Client: What surface does this binder cover on desulfoferrodoxin from Bacillota? The design is a minibinder of 64 residues.

Target sequence: MKFYICPESQTVVEVVAGQPAPLTCDGKPMEELVPNSTNAAVEKHMPVLSAENGVLKVCVGEVEHPSIEKHWIPFVAVKAGDLVLRRSINATEKPEAIFPLGDFKGEVEVYAWCNLHGIWKATITL

Starting design: QTIEEIVELFRDIKDEVEYYYEGGRYFVVFERDDDGNYEEYVVEAKEMDVLLETLEELYELLTA

A model of the two together, with the target as the first chain:
Amino acid sequence: MKFYICPESQTVVEVVAGQPAPLTCDGKPMEELVPNSTNAAVEKHMPVLSAENGVLKVCVGEVEHPSIEKHWIPFVAVKAGDLVLRRSINATEKPEAIFPLGDFKGEVEVYAWCNLHGIWKATITL
Amino acid sequence: QTIEEIVELFRDIKDEVEYYYEGGRYFVVFERDDDGNYEEYVVEAKEMDVLLETLEELYELLTA
């Protein structure tokens, strides 16, 4: 999955289909959110993944991430082949989510965006 | 079970449910606003049978 951000507004978009063209906001290029590229605590940001009976559980991270309006995980997204799921998370909720994947086999990509410290990606093979 | 039937099931537990097809993909979007605590959940798939199976499992997880 590919995500872009408008730094001024903190608007995040995903390119769902087609080839990525130059994206702009407020007359400026949007910035690509490159996974795992921010210099911040890996143990608080890297998604921790477990799967049982076709259900994926995601926790962000091994050490619980902050959950306050100035610093939280606004969403978690999952890609399993052609299946995509995304859940929003409120600023006061624990940064956790569950995703039913059925009997999918293959690589599952999981993305979590921190509003201060970029996007973080982990994978699990089922 | 049809997409219309499962969307109706979700309306018992969500404030808004939208279903549409665009860009070669099916989308279902669930929204809940509980006194300013906004929740959104999106499921996207290329195949209707994958979408339906995923939604059925999701409903069971949310209502268990």

Consultant: It covers the edge of a beta sheet. The binder's third strand pairs with the target strand running from Leu83 to Ser88, while its second helix lies against target Val55, Leu83, Ile98 and Pro100. Charged target residues, including Glu14, Asp82, Arg86 and Arg87, surround this nonpolar patch. All structures and effects on binding here come from computational prediction, not from measurement.

Client: The first trial is F30L, in the binder's second strand, where Phe30 has no lasting contact with the target. What happens?

Consultant: The substitution is predicted to be beneficial, and it enters the parent sequence, the best design so far, on which each trial builds. Leu30 makes no lasting target contact either, so the contacts do not explain the gain.

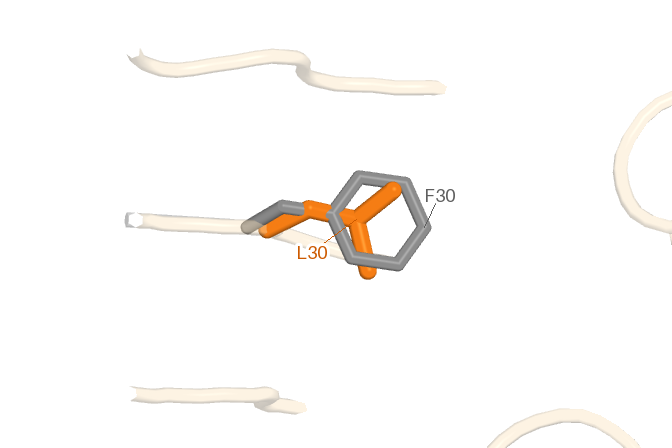
F30L is shown with the old side chain gray and the new one orange, with no target residue (blue in close-ups) near enough to be drawn. In every panel, a dashed line is a polar contact in that particular model; only those that persist from model to model count as bonds in the text.

Client: Binder Val42, in the third strand, pairs its backbone with target Arg86 and rests against it. What does V42E do?

Consultant: Computed binding stays about level, so valine remains. Glu42 keeps those contacts and adds a salt bridge to Arg86, which may only repay the cost of drawing both charges away from water.

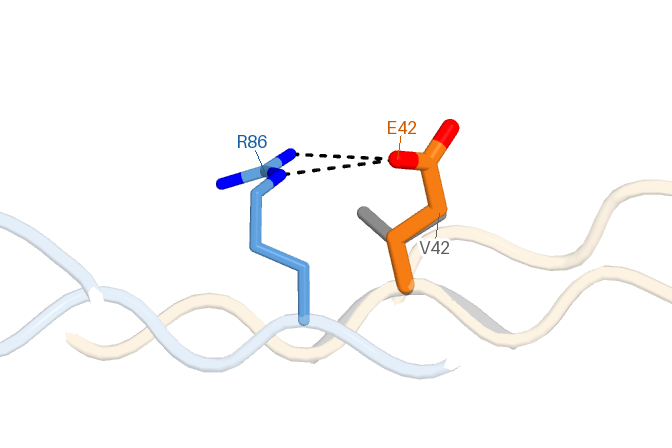
V42E is shown beside target Arg86.

Client: In the second helix, binder Leu58 leans on target Pro100. How does L58T fare?

Consultant: It is predicted to be strongly deleterious and is dropped. The binder can no longer be placed reliably on the target. Threonine is shorter and branches at its beta carbon, which may unsettle the helix and its fit against the proline.

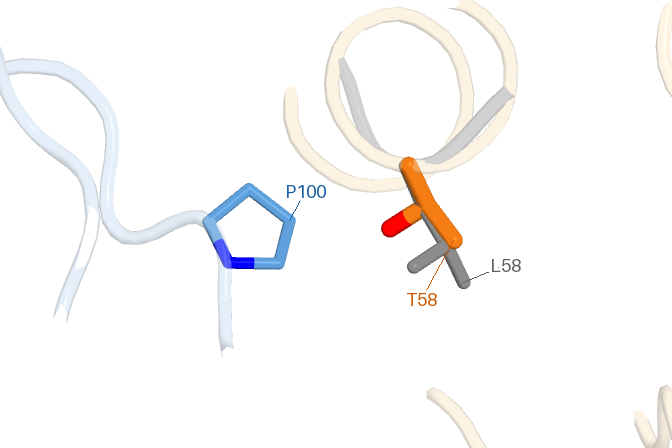
L58T is laid onto the parent's pose, next to target Pro100.

Client: Its neighbor Glu57 touches target Pro100 and hydrogen-bonds to the backbone of target Gly102. What about E57S?

Consultant: This is predicted to be neutral, and the parent sequence stands. Ser57 still meets Pro100, but the hydrogen bond goes, as does a salt bridge from binder Glu39 to target Arg87. Neither seems essential.

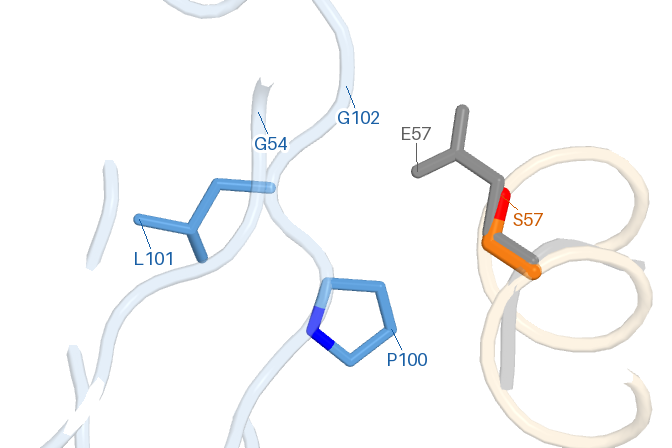
E57S appears with target Gly54, Pro100, Leu101 and Gly102.

Client: Binder Val50, in the same helix, sits against target Leu83. What comes of V50Y?

Consultant: Computed binding goes down, so valine stays. Tyr50 still contacts Leu83, and target Asp82 even gains a salt bridge with binder Arg25 and a hydrogen bond with the backbone of binder Lys46. The ring may be too bulky to settle comfortably here.

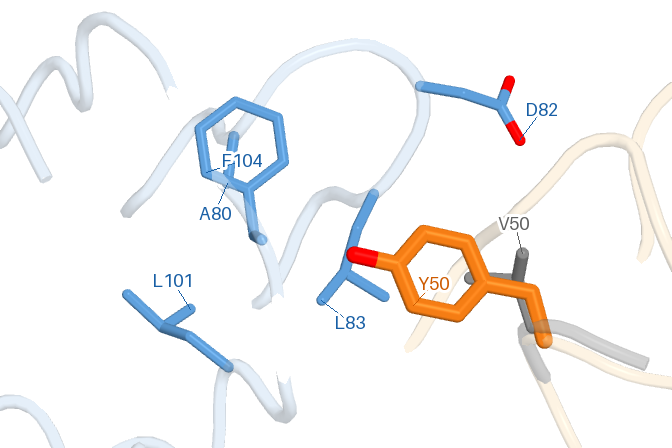
V50Y is shown among target Ala80, Asp82, Leu83, Leu101 and Phe104.

Client: The next trial combines R25E and L58I. Binder Arg25, in the second strand, hydrogen-bonds to the backbone of target Asp82, and Leu58 meets target Pro100. What is the result?

Consultant: The pair is heavily disfavored by the calculation and is discarded. No dependable binding arrangement emerges. Glu25 might repel Asp82, and isoleucine shares threonine's beta branching, but the trial cannot apportion blame.

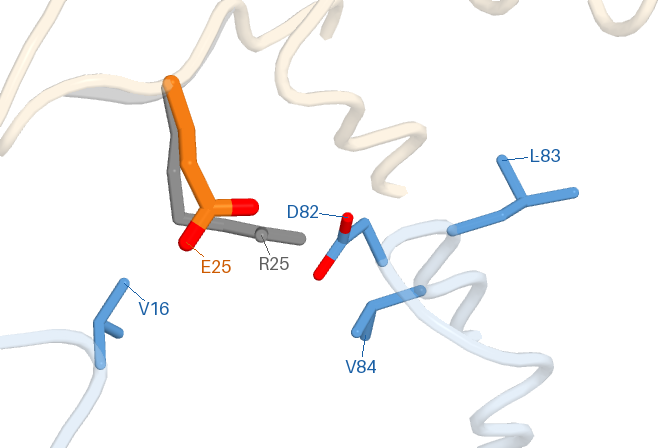
R25E is laid onto the parent's pose, near target Val16, Asp82, Leu83 and Val84.

Client: Returning to binder Glu57, which contacts target Pro100 and the Gly102 backbone, what does E57L give?

Consultant: The modelled interface improves, and Leu57 joins the parent sequence. It lies against Pro100 without the hydrogen bond. Elsewhere, binder Tyr41 gains contact with target Leu85, and binder Glu39 nears the like-charged target Glu93. Since serine makes little difference here, the benefit probably comes from adding a nonpolar, helix-friendly side chain rather than from removing the charge.

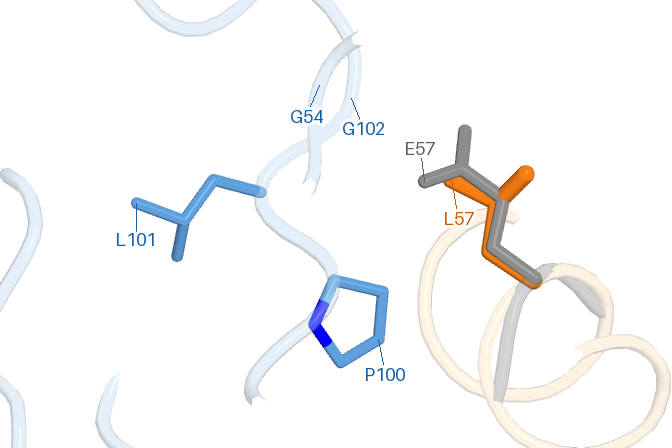
E57L appears with target Gly54, Pro100, Leu101 and Gly102.

Client: Binder Tyr41, in the third strand, touches target Leu85, Arg87 and Phe99 and hydrogen-bonds to the backbone of target Ile98. How does Y41F compare?

Consultant: It is predicted to be harmless, but is not adopted. Phe41 touches the same side chains without the hydrogen bond, suggesting that the hydroxyl contributes little.

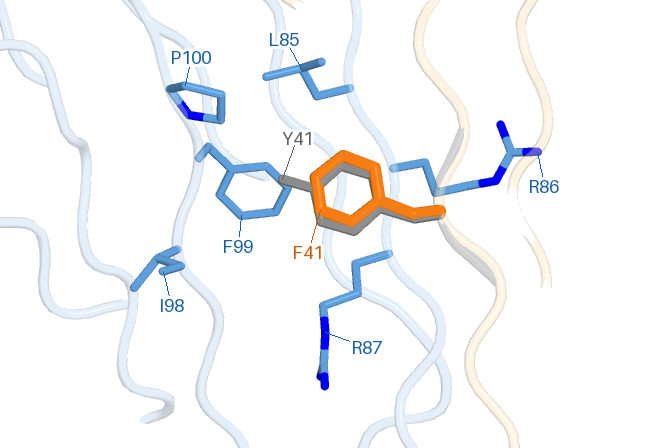
Y41F is shown with target Leu85, Arg87, Ile98, Phe99 and their neighbors.

Client: Next door, binder Glu40 forms a salt bridge with target Arg86 and uses its backbone to bond with target Ser88. What about E40K?

Consultant: The calculation has no real preference, so glutamate stays. Lys40 retains the bonds to Ser88, and binder Glu44 takes up a salt bridge with Arg86, while binder Tyr41 loses some contact. Strand pairing probably matters more here than charge.

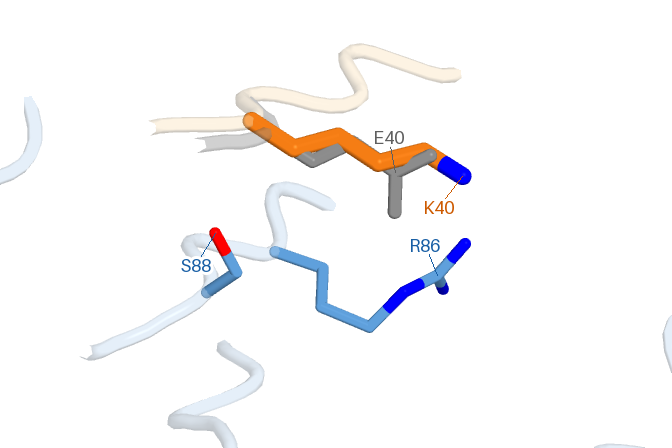
E40K is shown beside target Arg86 and Ser88.

Client: Y41I replaces the binder ring that meets target Leu85, Arg87, Ile98 and Phe99. What follows?

Consultant: Computed binding hardly moves, and tyrosine is retained. Ile41 contacts only Arg87, so the ring's wider reach appears dispensable.

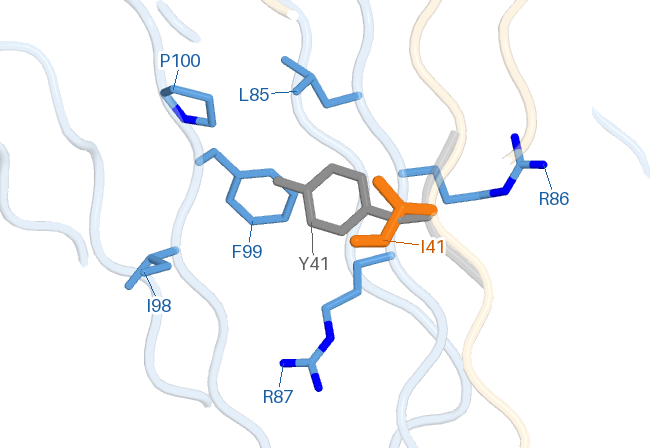
Y41I is shown with target Leu85, Arg87, Ile98, Phe99 and their neighbors.

Client: G23A and E44Y come together. Binder Gly23 is in a loop, without lasting target contact. Binder Glu44, in the third strand, pairs with and rests on target Val84, close to target Glu14. How do they fare?

Consultant: The pair is predicted to be helpful, and both enter the parent sequence. Tyr44 keeps the backbone pairing, lies against target Glu14, Val16 and Val84, and hydrogen-bonds to Glu14. Ala23 only grazes target Ala17. Binder Ala45 and Thr54 gain contact with target Leu83 and Leu85, respectively, while binder Arg25 loses its bond to target Asp82. Trading charge repulsion for a well-seated ring is a plausible explanation, although neither substitution is tested alone.

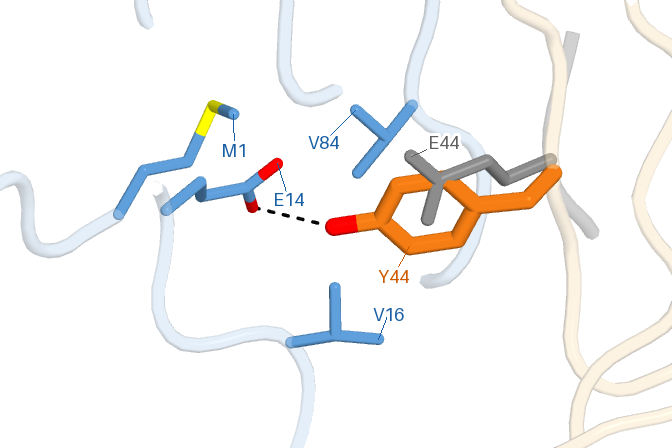
E44Y appears with target Met1, Glu14, Val16 and Val84.

Client: What does V50T do where binder Val50 meets target Leu83?

Consultant: It is predicted to be neutral and is not carried forward. Thr50 keeps that contact. Threonine is about the size of valine, which supports the idea that tyrosine's difficulty is bulk.

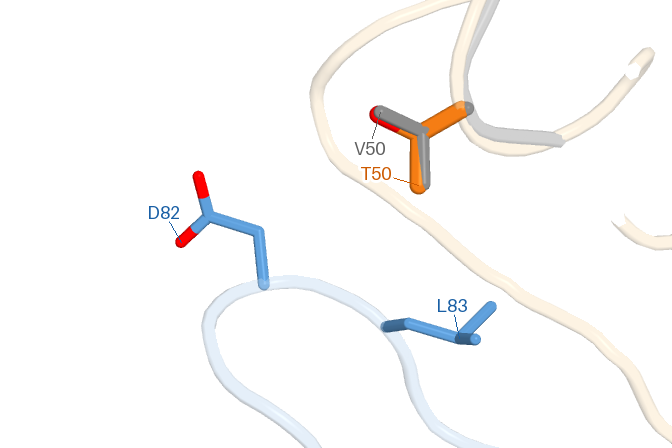
V50T is shown beside target Asp82 and Leu83.

Client: And L58Y, at the binder leucine resting on target Pro100?

Consultant: The modelled interface is about as good as before, so leucine stays. Tyr58 still meets Pro100. Binder Tyr41 gains contact with target Leu85 and Phe99, while binder Ala45 and Thr54 lose their recently added contacts. These shifts may offset each other.

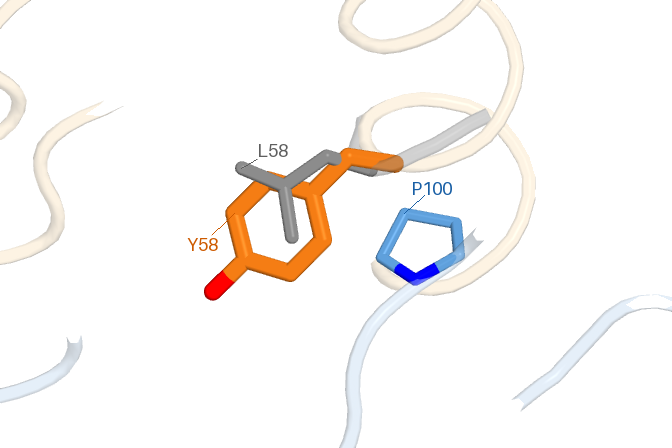
L58Y is shown against target Pro100.

Client: L58F changes that same leucine beside target Pro100. What is the prediction?

Consultant: Computed binding is essentially unchanged, and the parent sequence stands. Phe58 contacts Pro100, although binder Leu57 loses touch with it and Ala45 and Thr54 again shed contacts. Position 58 seems to accept large side chains that do not branch at the beta carbon.

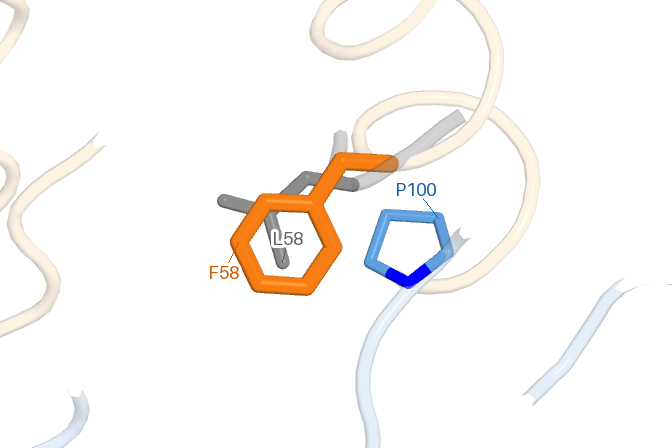
L58F is shown against target Pro100.

Client: Another trial pairs Y38F with V50T. Binder Tyr38, in a loop, has no persistent target contact in this parent, and Val50 touches target Leu83. What happens?

Consultant: Together they are predicted to be neutral, and neither is kept. Thr50 stays against Leu83, and the backbone of Phe38 hydrogen-bonds to target Asn90, with no evident benefit.

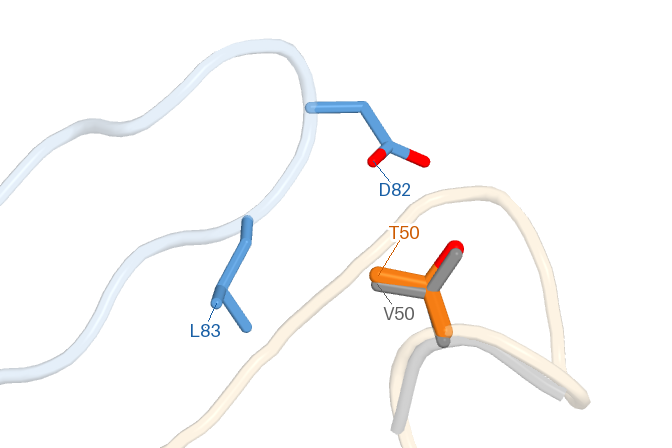
V50T from this pair appears with target Asp82 and Leu83.

Client: Binder Tyr41 now rests on target Arg87 and hydrogen-bonds to it. How does Y41Q turn out?

Consultant: It is neither favored nor disfavored by the calculation, so tyrosine remains. Gln41 lies against Arg87 without the hydrogen bond. Aromatic, branched and polar replacements all fare similarly, suggesting a permissive position.

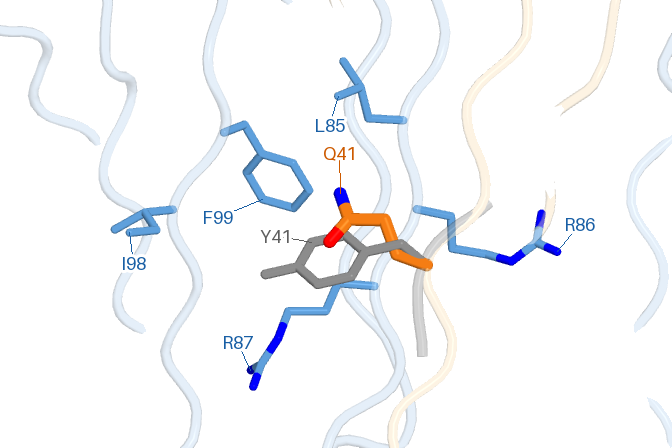
Y41Q is shown with target Leu85, Arg86, Arg87, Ile98 and Phe99.

Client: Binder Asp34, in a loop, hydrogen-bonds to target Asn90. What does D34K do?

Consultant: The charge reversal is predicted to be harmless, though it is not adopted. Lys34 has no lasting target contact, so the original bond probably adds little.

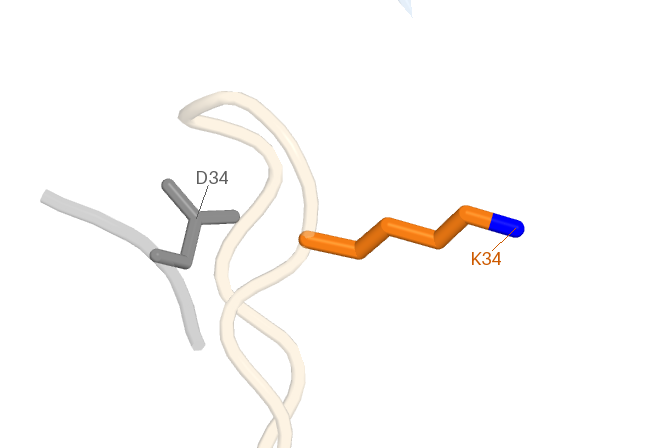
D34K is shown with the old binder laid onto the new pose and no target residue near enough to be drawn.

Client: Binder Arg25 now lies against target Val16. What about R25F?

Consultant: Computed binding holds steady, and arginine stays. Phe25 also contacts Val16, suggesting that a ring and arginine's carbon chain can serve equally here.

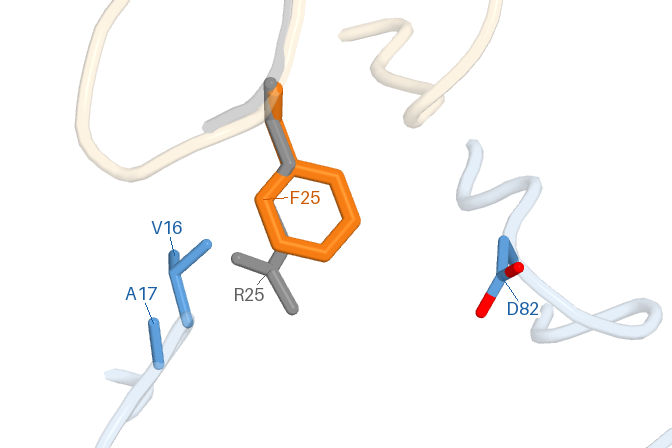
R25F appears with target Val16, Ala17 and Asp82.

Client: Which design is best overall?

Consultant: The one carrying G23A, F30L, E44Y and E57L. It is predicted to bind far better than the starting design, and its interface is modelled with confidence.

Final sequence: QTIEEIVELFRDIKDEVEYYYEAGRYFVVLERDDDGNYEEYVVYAKEMDVLLETLELLYELLTA

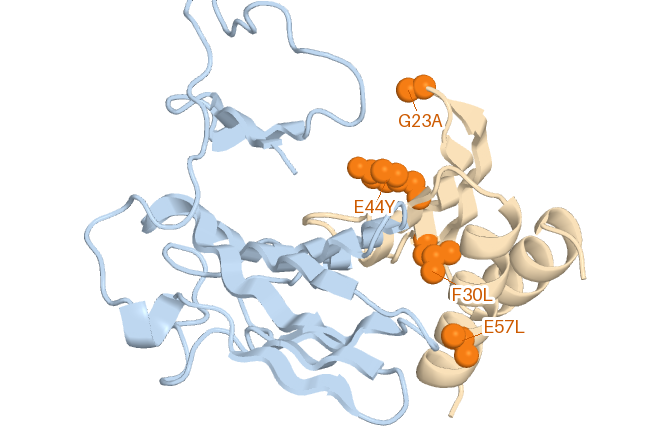
The whole final complex shows the target in pale blue, the binder in pale orange, and side chains that differ from the start as orange spheres.

Client: What does this target want from a binder?

Consultant: The predictions favor a paired strand supported by a helix with a nonpolar face. Binder positions 40, 42 and 44 make backbone hydrogen bonds with target Ser88, Arg86 and Val84. Changing the charge at 40 or 42 has little computed effect, and 41 accepts varied side chains. At 44, beside target Glu14 and Val16, tyrosine is favored over glutamate, at least in company with Ala23. Away from the interface, leucine is preferred to phenylalanine at 30.

On the binder's helix, the predictions favor leucine at 57 and leucine or an aromatic residue at 58, both facing target Pro100. Binder Leu61 covers target Val55, Ile98 and Pro100, though no trial varies it. Position 50, against target Leu83, suits something compact, such as valine or threonine. The calculations argue against a bulky ring at 50, threonine at 58, and the combination of Glu25 with Ile58.